Editing a nanobody against a bacterial pathogenicity locus protein

A helical tryptophan, with a proline next to it, was the most distinctive residue of this site. The target was a bacterial protein annotated as a pathogenicity locus, possibly just one domain of it, and the binder was a nanobody (VHH). All structures here were modeled rather than measured, so read every binding effect as a prediction.

Target sequence: MKMSEQSKKAILKNLQSLTNVGPAIAKKLYLIGIRTPEEAINADPEDLYRRLQEKLGCHVDRCVLYVFRGAKTGRPWPECSDKPKL

Starting nanobody: QVQLQESGGGLVQAGGSLRLSCAKSGRTDDVEVSGWFRQAPGKEREFVAAIAWSVDLTNYADSVKGRFTILRDKGMNTAYLQMNSLEPEDTAVYYCAAIRKGNRGPQPWEFWGQGTQVTVSS

Numbering runs sequentially along each chain, not by an antibody scheme. That tryptophan was target W77. At the start, binder L57 in CDR2 lay against it and against target I25, C63 and V67. Binder V33 and N59 also packed on W77, and the T58 backbone hydrogen-bonded to it. Nearby, binder A50 and N59 met target P78, A52 met C63, and V55 met D61. Binder E32 in CDR1 rested on target C63 and Y66, with a hydrogen bond to Y66.

Each variant was made from the incumbent, the best design so far, and compared with it.

Variant 1. G to F at position 105 was predicted to destabilize the complex severely. This CDR3 glycine had only grazed target P84, and with phenylalanine no reliable pose emerged. Such a faint contact did not explain the loss, though the loop as it then stood may have struggled to accommodate the edit.

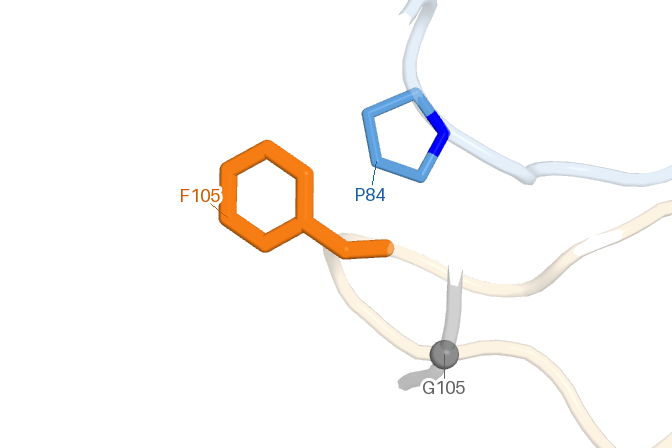
G to F at position 105 near target P84, with the old side chain gray, the new one orange and target residues blue. Throughout, dashed lines are the polar contacts of just the one model drawn; some don't hold up in repeat predictions, and the text doesn't count them.

Variant 2. With G to P at position 105, predicted affinity decreased sharply. The light touch on target P84 again gave way to an uncertain pose. Proline restricts the backbone, which may not have suited this loop. The starting design remained the incumbent.

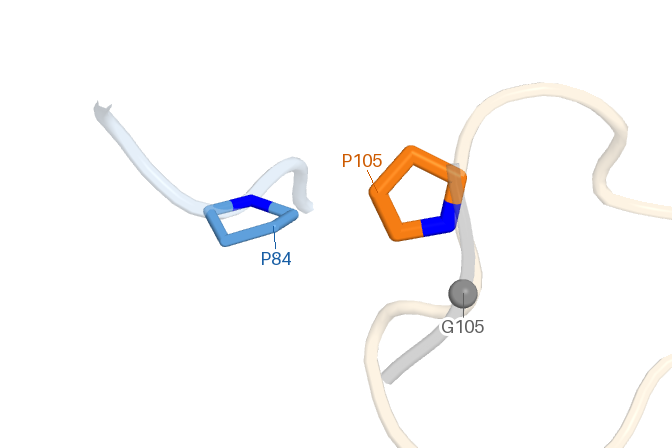
G to P at position 105, with target P84.

Variant 3. S to G at position 54 came out ahead in the prediction and became the incumbent. Both residues merely brushed target D61, so the contacts did not account for the gain. Glycine allows backbone angles that serine disfavors, and perhaps CDR2 settled more comfortably.

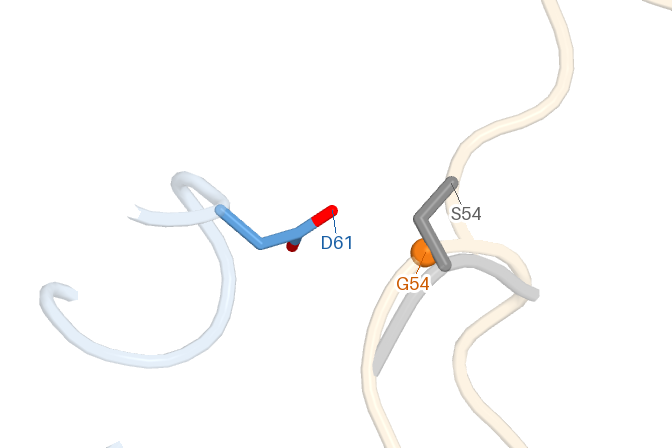
S to G at position 54, with target D61.

Variant 4. L to V at position 57 decreased predicted affinity. The shorter valine still packed on target V67 and W77 but lost I25 and C63. Binder V55 picked up target V64, which was not enough to compensate. Leucine's reach across this hydrophobic patch seemed to matter, and it stayed.

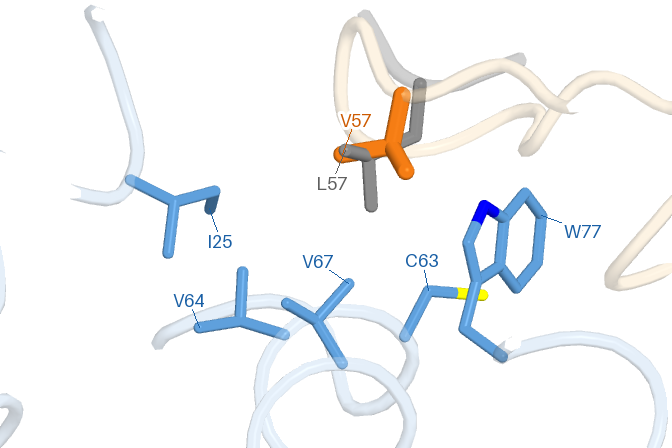
L to V at position 57, among target I25, C63, V64, V67 and W77.

Variant 5. V to G at position 55 came out behind in the prediction. Valine in CDR2 had packed against target D61, whereas glycine hardly reached it. Although binder I99 gained packing on target P78, the lost side chain probably cost more, and valine was kept.

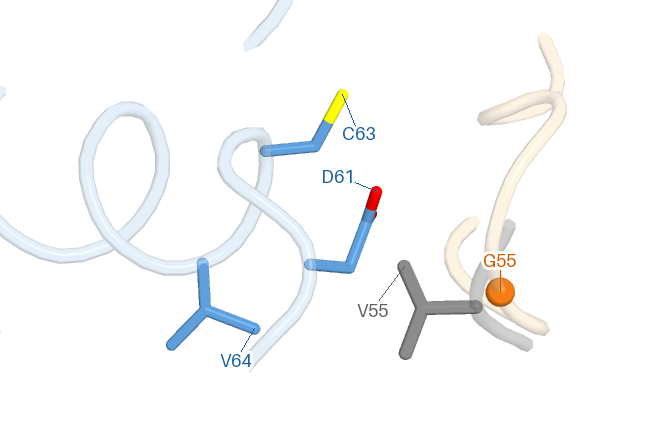
V to G at position 55, with target D61, C63 and V64.

Variant 6. For W to T at position 109, predicted affinity decreased steeply. This CDR3 tryptophan had only skimmed target P78, while threonine packed on target K83. A new contact thus accompanied a much poorer result, possibly because the large ring had supported the loop's own shape.

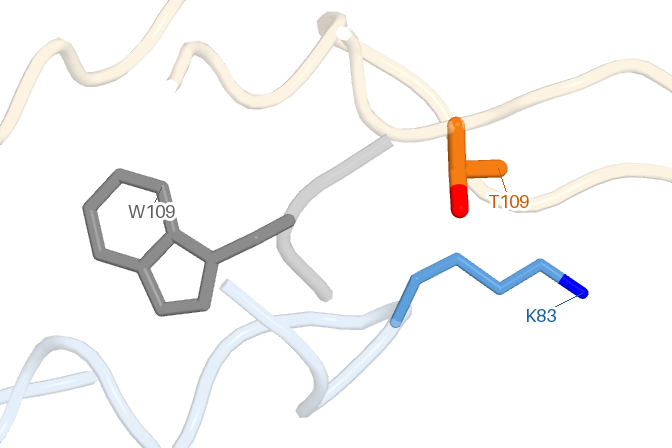
W to T at position 109 near target K83, with the old binder laid onto the new pose.

Variant 7. R to W at position 104 was predicted to destabilize the complex greatly. Arginine in CDR3 had made only glancing contact with target P84, and the variant could not be placed with confidence. A rigid aromatic may have fitted poorly where a flexible, charged side chain had been.

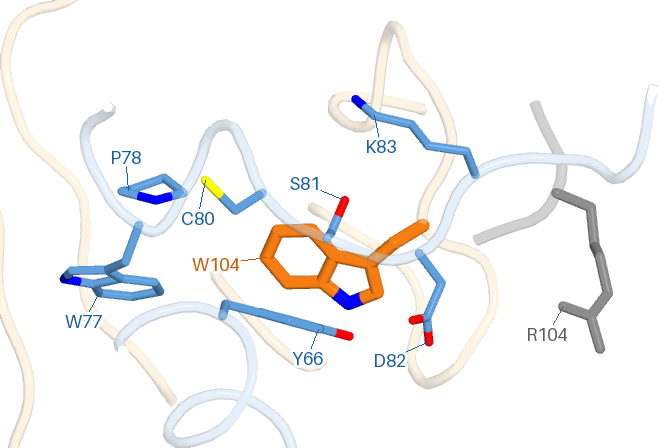
R to W at position 104, laid onto the earlier design's pose, with target Y66, W77, P78 and C80 through K83.

Variant 8. N to G at position 103 was predicted to stabilize the complex, and joined G54 in the incumbent. Asparagine had brushed target D82 and K83, and glycine brushed D82 and P84. Binder A52 also lost packing it had by then made on target W77. With no firmer contact to credit, I suspected a more favorable CDR3 backbone.

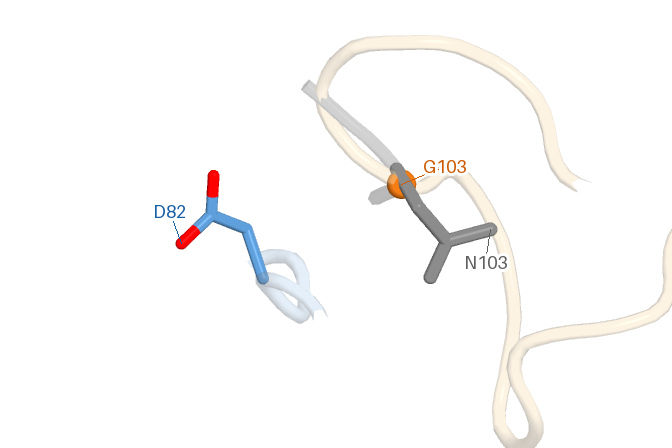
N to G at position 103, with target D82.

Variant 9. D to S at position 29 left predicted affinity essentially unchanged. Neither residue held a lasting contact with the target, so the charge at this CDR1 position appeared to matter little. The edit was not carried forward.

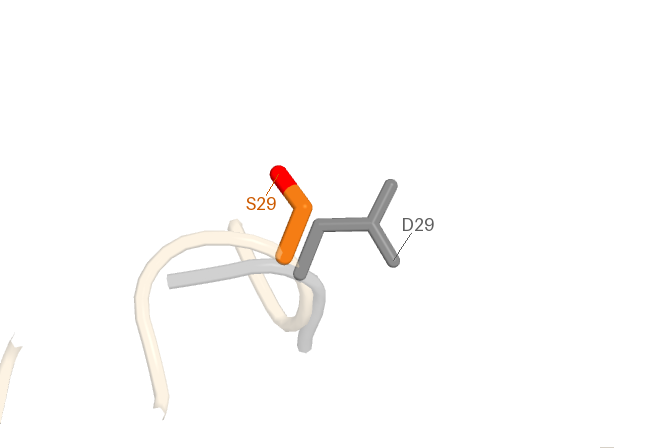
D to S at position 29, with no target residue close enough to draw.

Variant 10. A to I at position 52 came out far behind in the prediction. Alanine in CDR2 had packed on target C63, and isoleucine gave no dependable pose. The likeliest reading was a tight space that took a methyl group but not a larger, branched side chain.

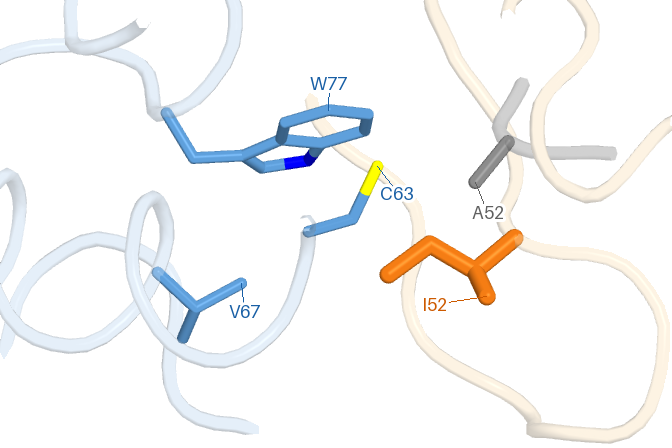
A to I at position 52, with target C63, V67 and W77.

Variant 11. G to F at position 105, now on an incumbent carrying G54 and G103, increased predicted affinity and was kept. Phenylalanine grazed target P84 just as glycine had, so contacts offered no explanation. The same edit had fared very badly in variant 1. Nearby G103 may have let the loop accommodate it, but the two glycines' contributions were never separated.

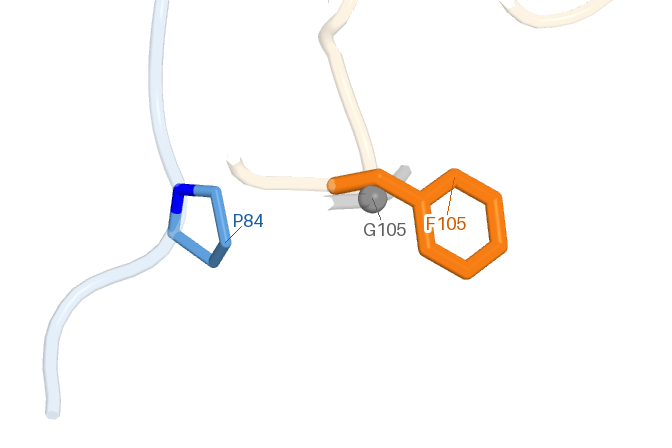
G to F at position 105 on the later incumbent, with target P84.

Variant 12. G to A at position 103 was predicted to destabilize the complex heavily. The faint contacts with target D82 and P84 disappeared, and binder I99 lost the packing on target P78 that it had in the incumbent. Since glycine had also beaten asparagine, this position probably needed a backbone shape that side chains hinder.

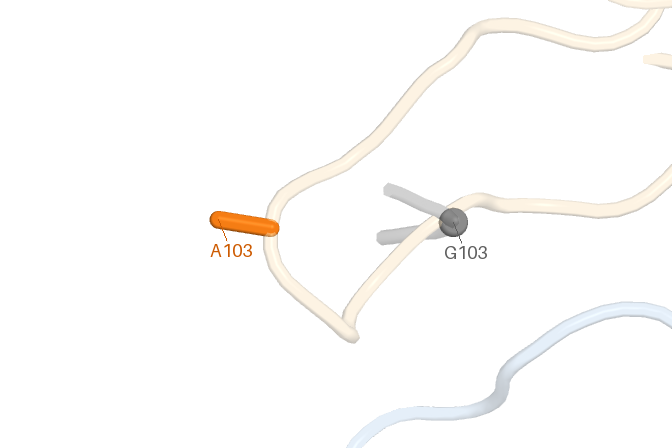
G to A at position 103, with the old binder laid onto the new pose and no target residue close enough to draw.

Variant 13. Predicted affinity decreased drastically with L to N at position 57. Leucine's packing on target I25, C63, V67 and W77 was replaced by no convincing pose at all. Asparagine is similar in shape but polar, and this greasy patch presumably offered little to repay stripping water from its amide.

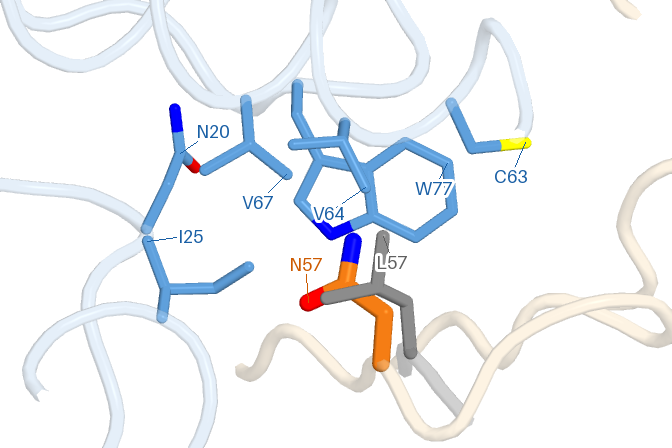
L to N at position 57, among target N20, I25, C63, V64, V67 and W77.

Variant 14. F to D at position 105 came out about level in the prediction, so phenylalanine stayed. Both residues only grazed target P84. That a small acid could stand in for an aromatic ring argued against hydrophobic packing as the source of the gain in variant 11.

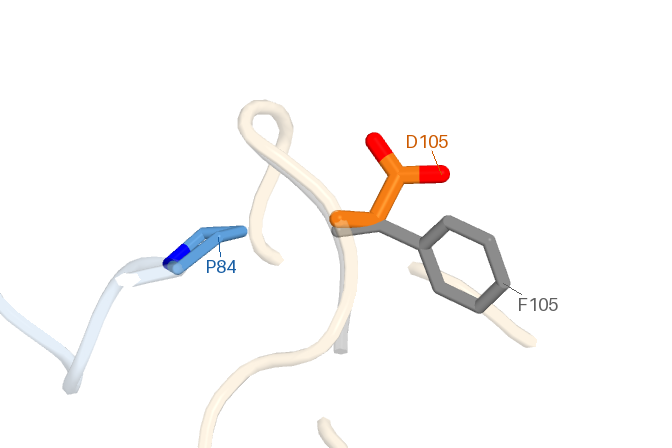
F to D at position 105, with target P84.

Variant 15. L to T at position 57 came out well behind in the prediction. As with valine, target V67 and W77 stayed in contact, I25 and C63 were lost, and binder V55 gained target V64. The larger penalty suggested that a hydroxyl added to the cost of being short, although the two edits were made on different incumbents.

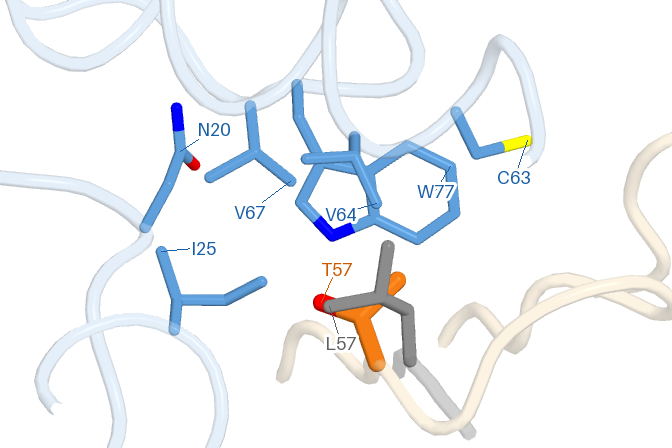
L to T at position 57, among target N20, I25, C63, V64, V67 and W77.

Variant 16. N to H at position 59 made no real difference to predicted affinity. Histidine kept asparagine's packing on target W77 and P78 and extended it to P76. This edge of CDR2 apparently had room for a ring, but the extra contact brought no benefit, and asparagine was retained.

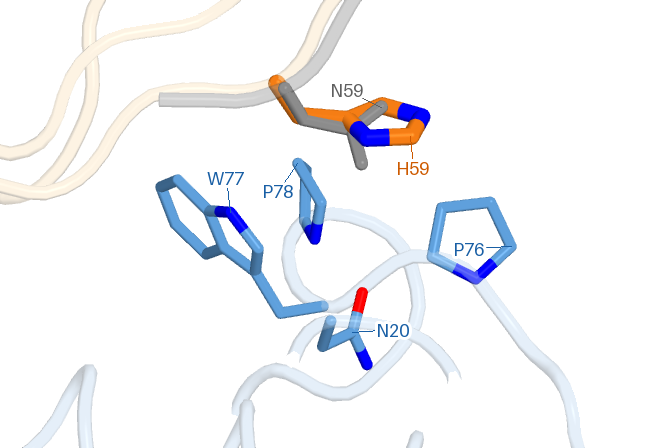
N to H at position 59, with target N20, P76, W77 and P78.

Variant 17. I to V at position 99 was predicted to destabilize the complex. Isoleucine in CDR3 had packed on target P78, whereas valine only brushed S81. Losing a single carbon seemed enough to put the proline ring out of reach, so isoleucine stayed.

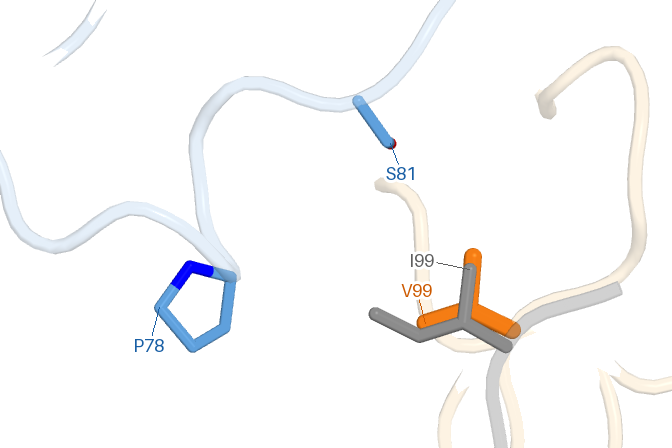
I to V at position 99, with target P78 and S81.

Variant 18. With I to V at position 51, predicted affinity held about steady. Both residues had only marginal contact with target W77, so this CDR2 side chain probably served the nanobody's fold more than the interface. The incumbent was unchanged.

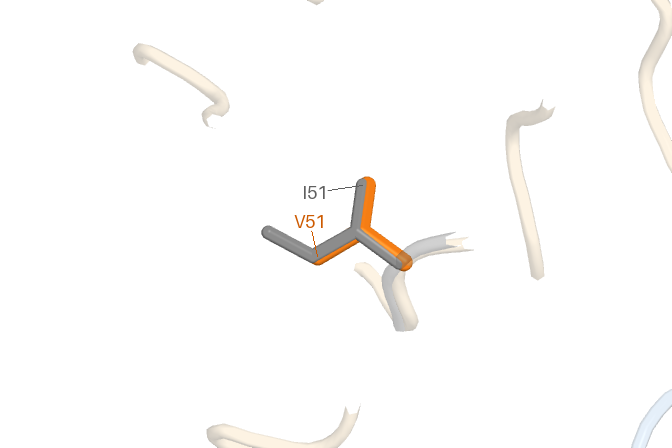
I to V at position 51, with no target residue close enough to draw.

Variant 19. P to R at position 106 decreased predicted affinity greatly. Proline had lightly touched target K83, and arginine made no persistent contact. Losing proline's constraint on CDR3, or bringing a positive charge near that lysine, could each have contributed. Proline was kept.

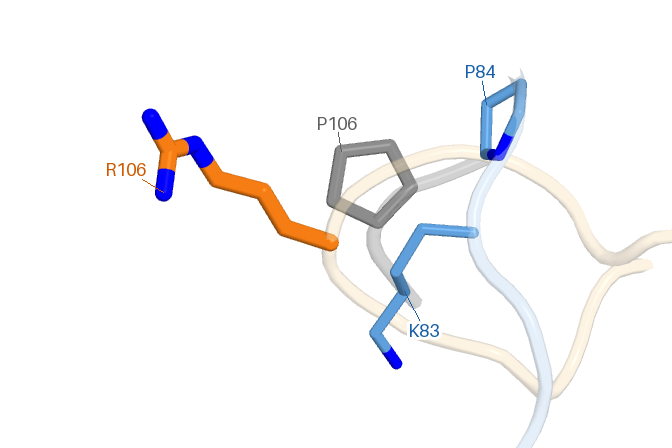
P to R at position 106, with target K83 and P84.

The best design overall was variant 11, which came out far ahead of the start in the prediction and had a confidently modeled interface. It carried S to G at position 54, N to G at position 103 and G to F at position 105. The original contacts were all present, along with binder I99 packing on target P78.

Final nanobody: QVQLQESGGGLVQAGGSLRLSCAKSGRTDDVEVSGWFRQAPGKEREFVAAIAWGVDLTNYADSVKGRFTILRDKGMNTAYLQMNSLEPEDTAVYYCAAIRKGGRFPQPWEFWGQGTQVTVSS

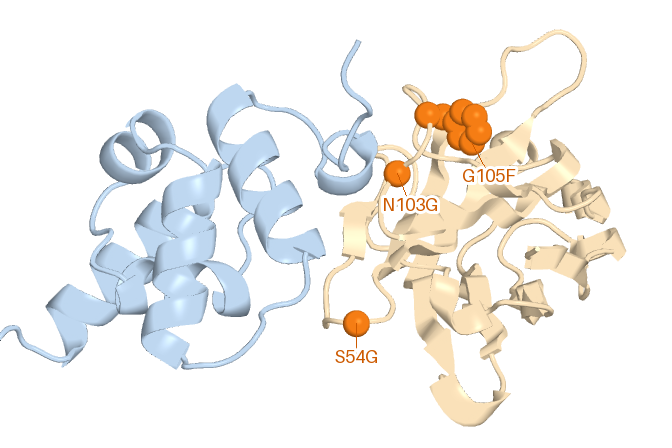
The whole final complex, with the target pale blue, the binder pale orange and the side chains that differ from the start as orange spheres.

For this target, the predictions favored a close hydrophobic fit around W77 and P78. On the binder, that meant leucine at 57 to span target I25, C63, V67 and W77, a small alanine at 52 against C63, valine at 55 against D61, and isoleucine at 99 to reach P78. Position 59 accepted asparagine or histidine. Binder E32, V33, A50 and T58 also held the interface, but were never edited.

Around that core, the predictions favored glycine at 54 and 103, and keeping R104, P106 and W109 despite their faint contacts. Phenylalanine and aspartate did about equally well at 105 once both glycines were present. The things to avoid were shorter or polar residues at 57, bulk at 52, trimming 55 or 99, and even a methyl group at 103.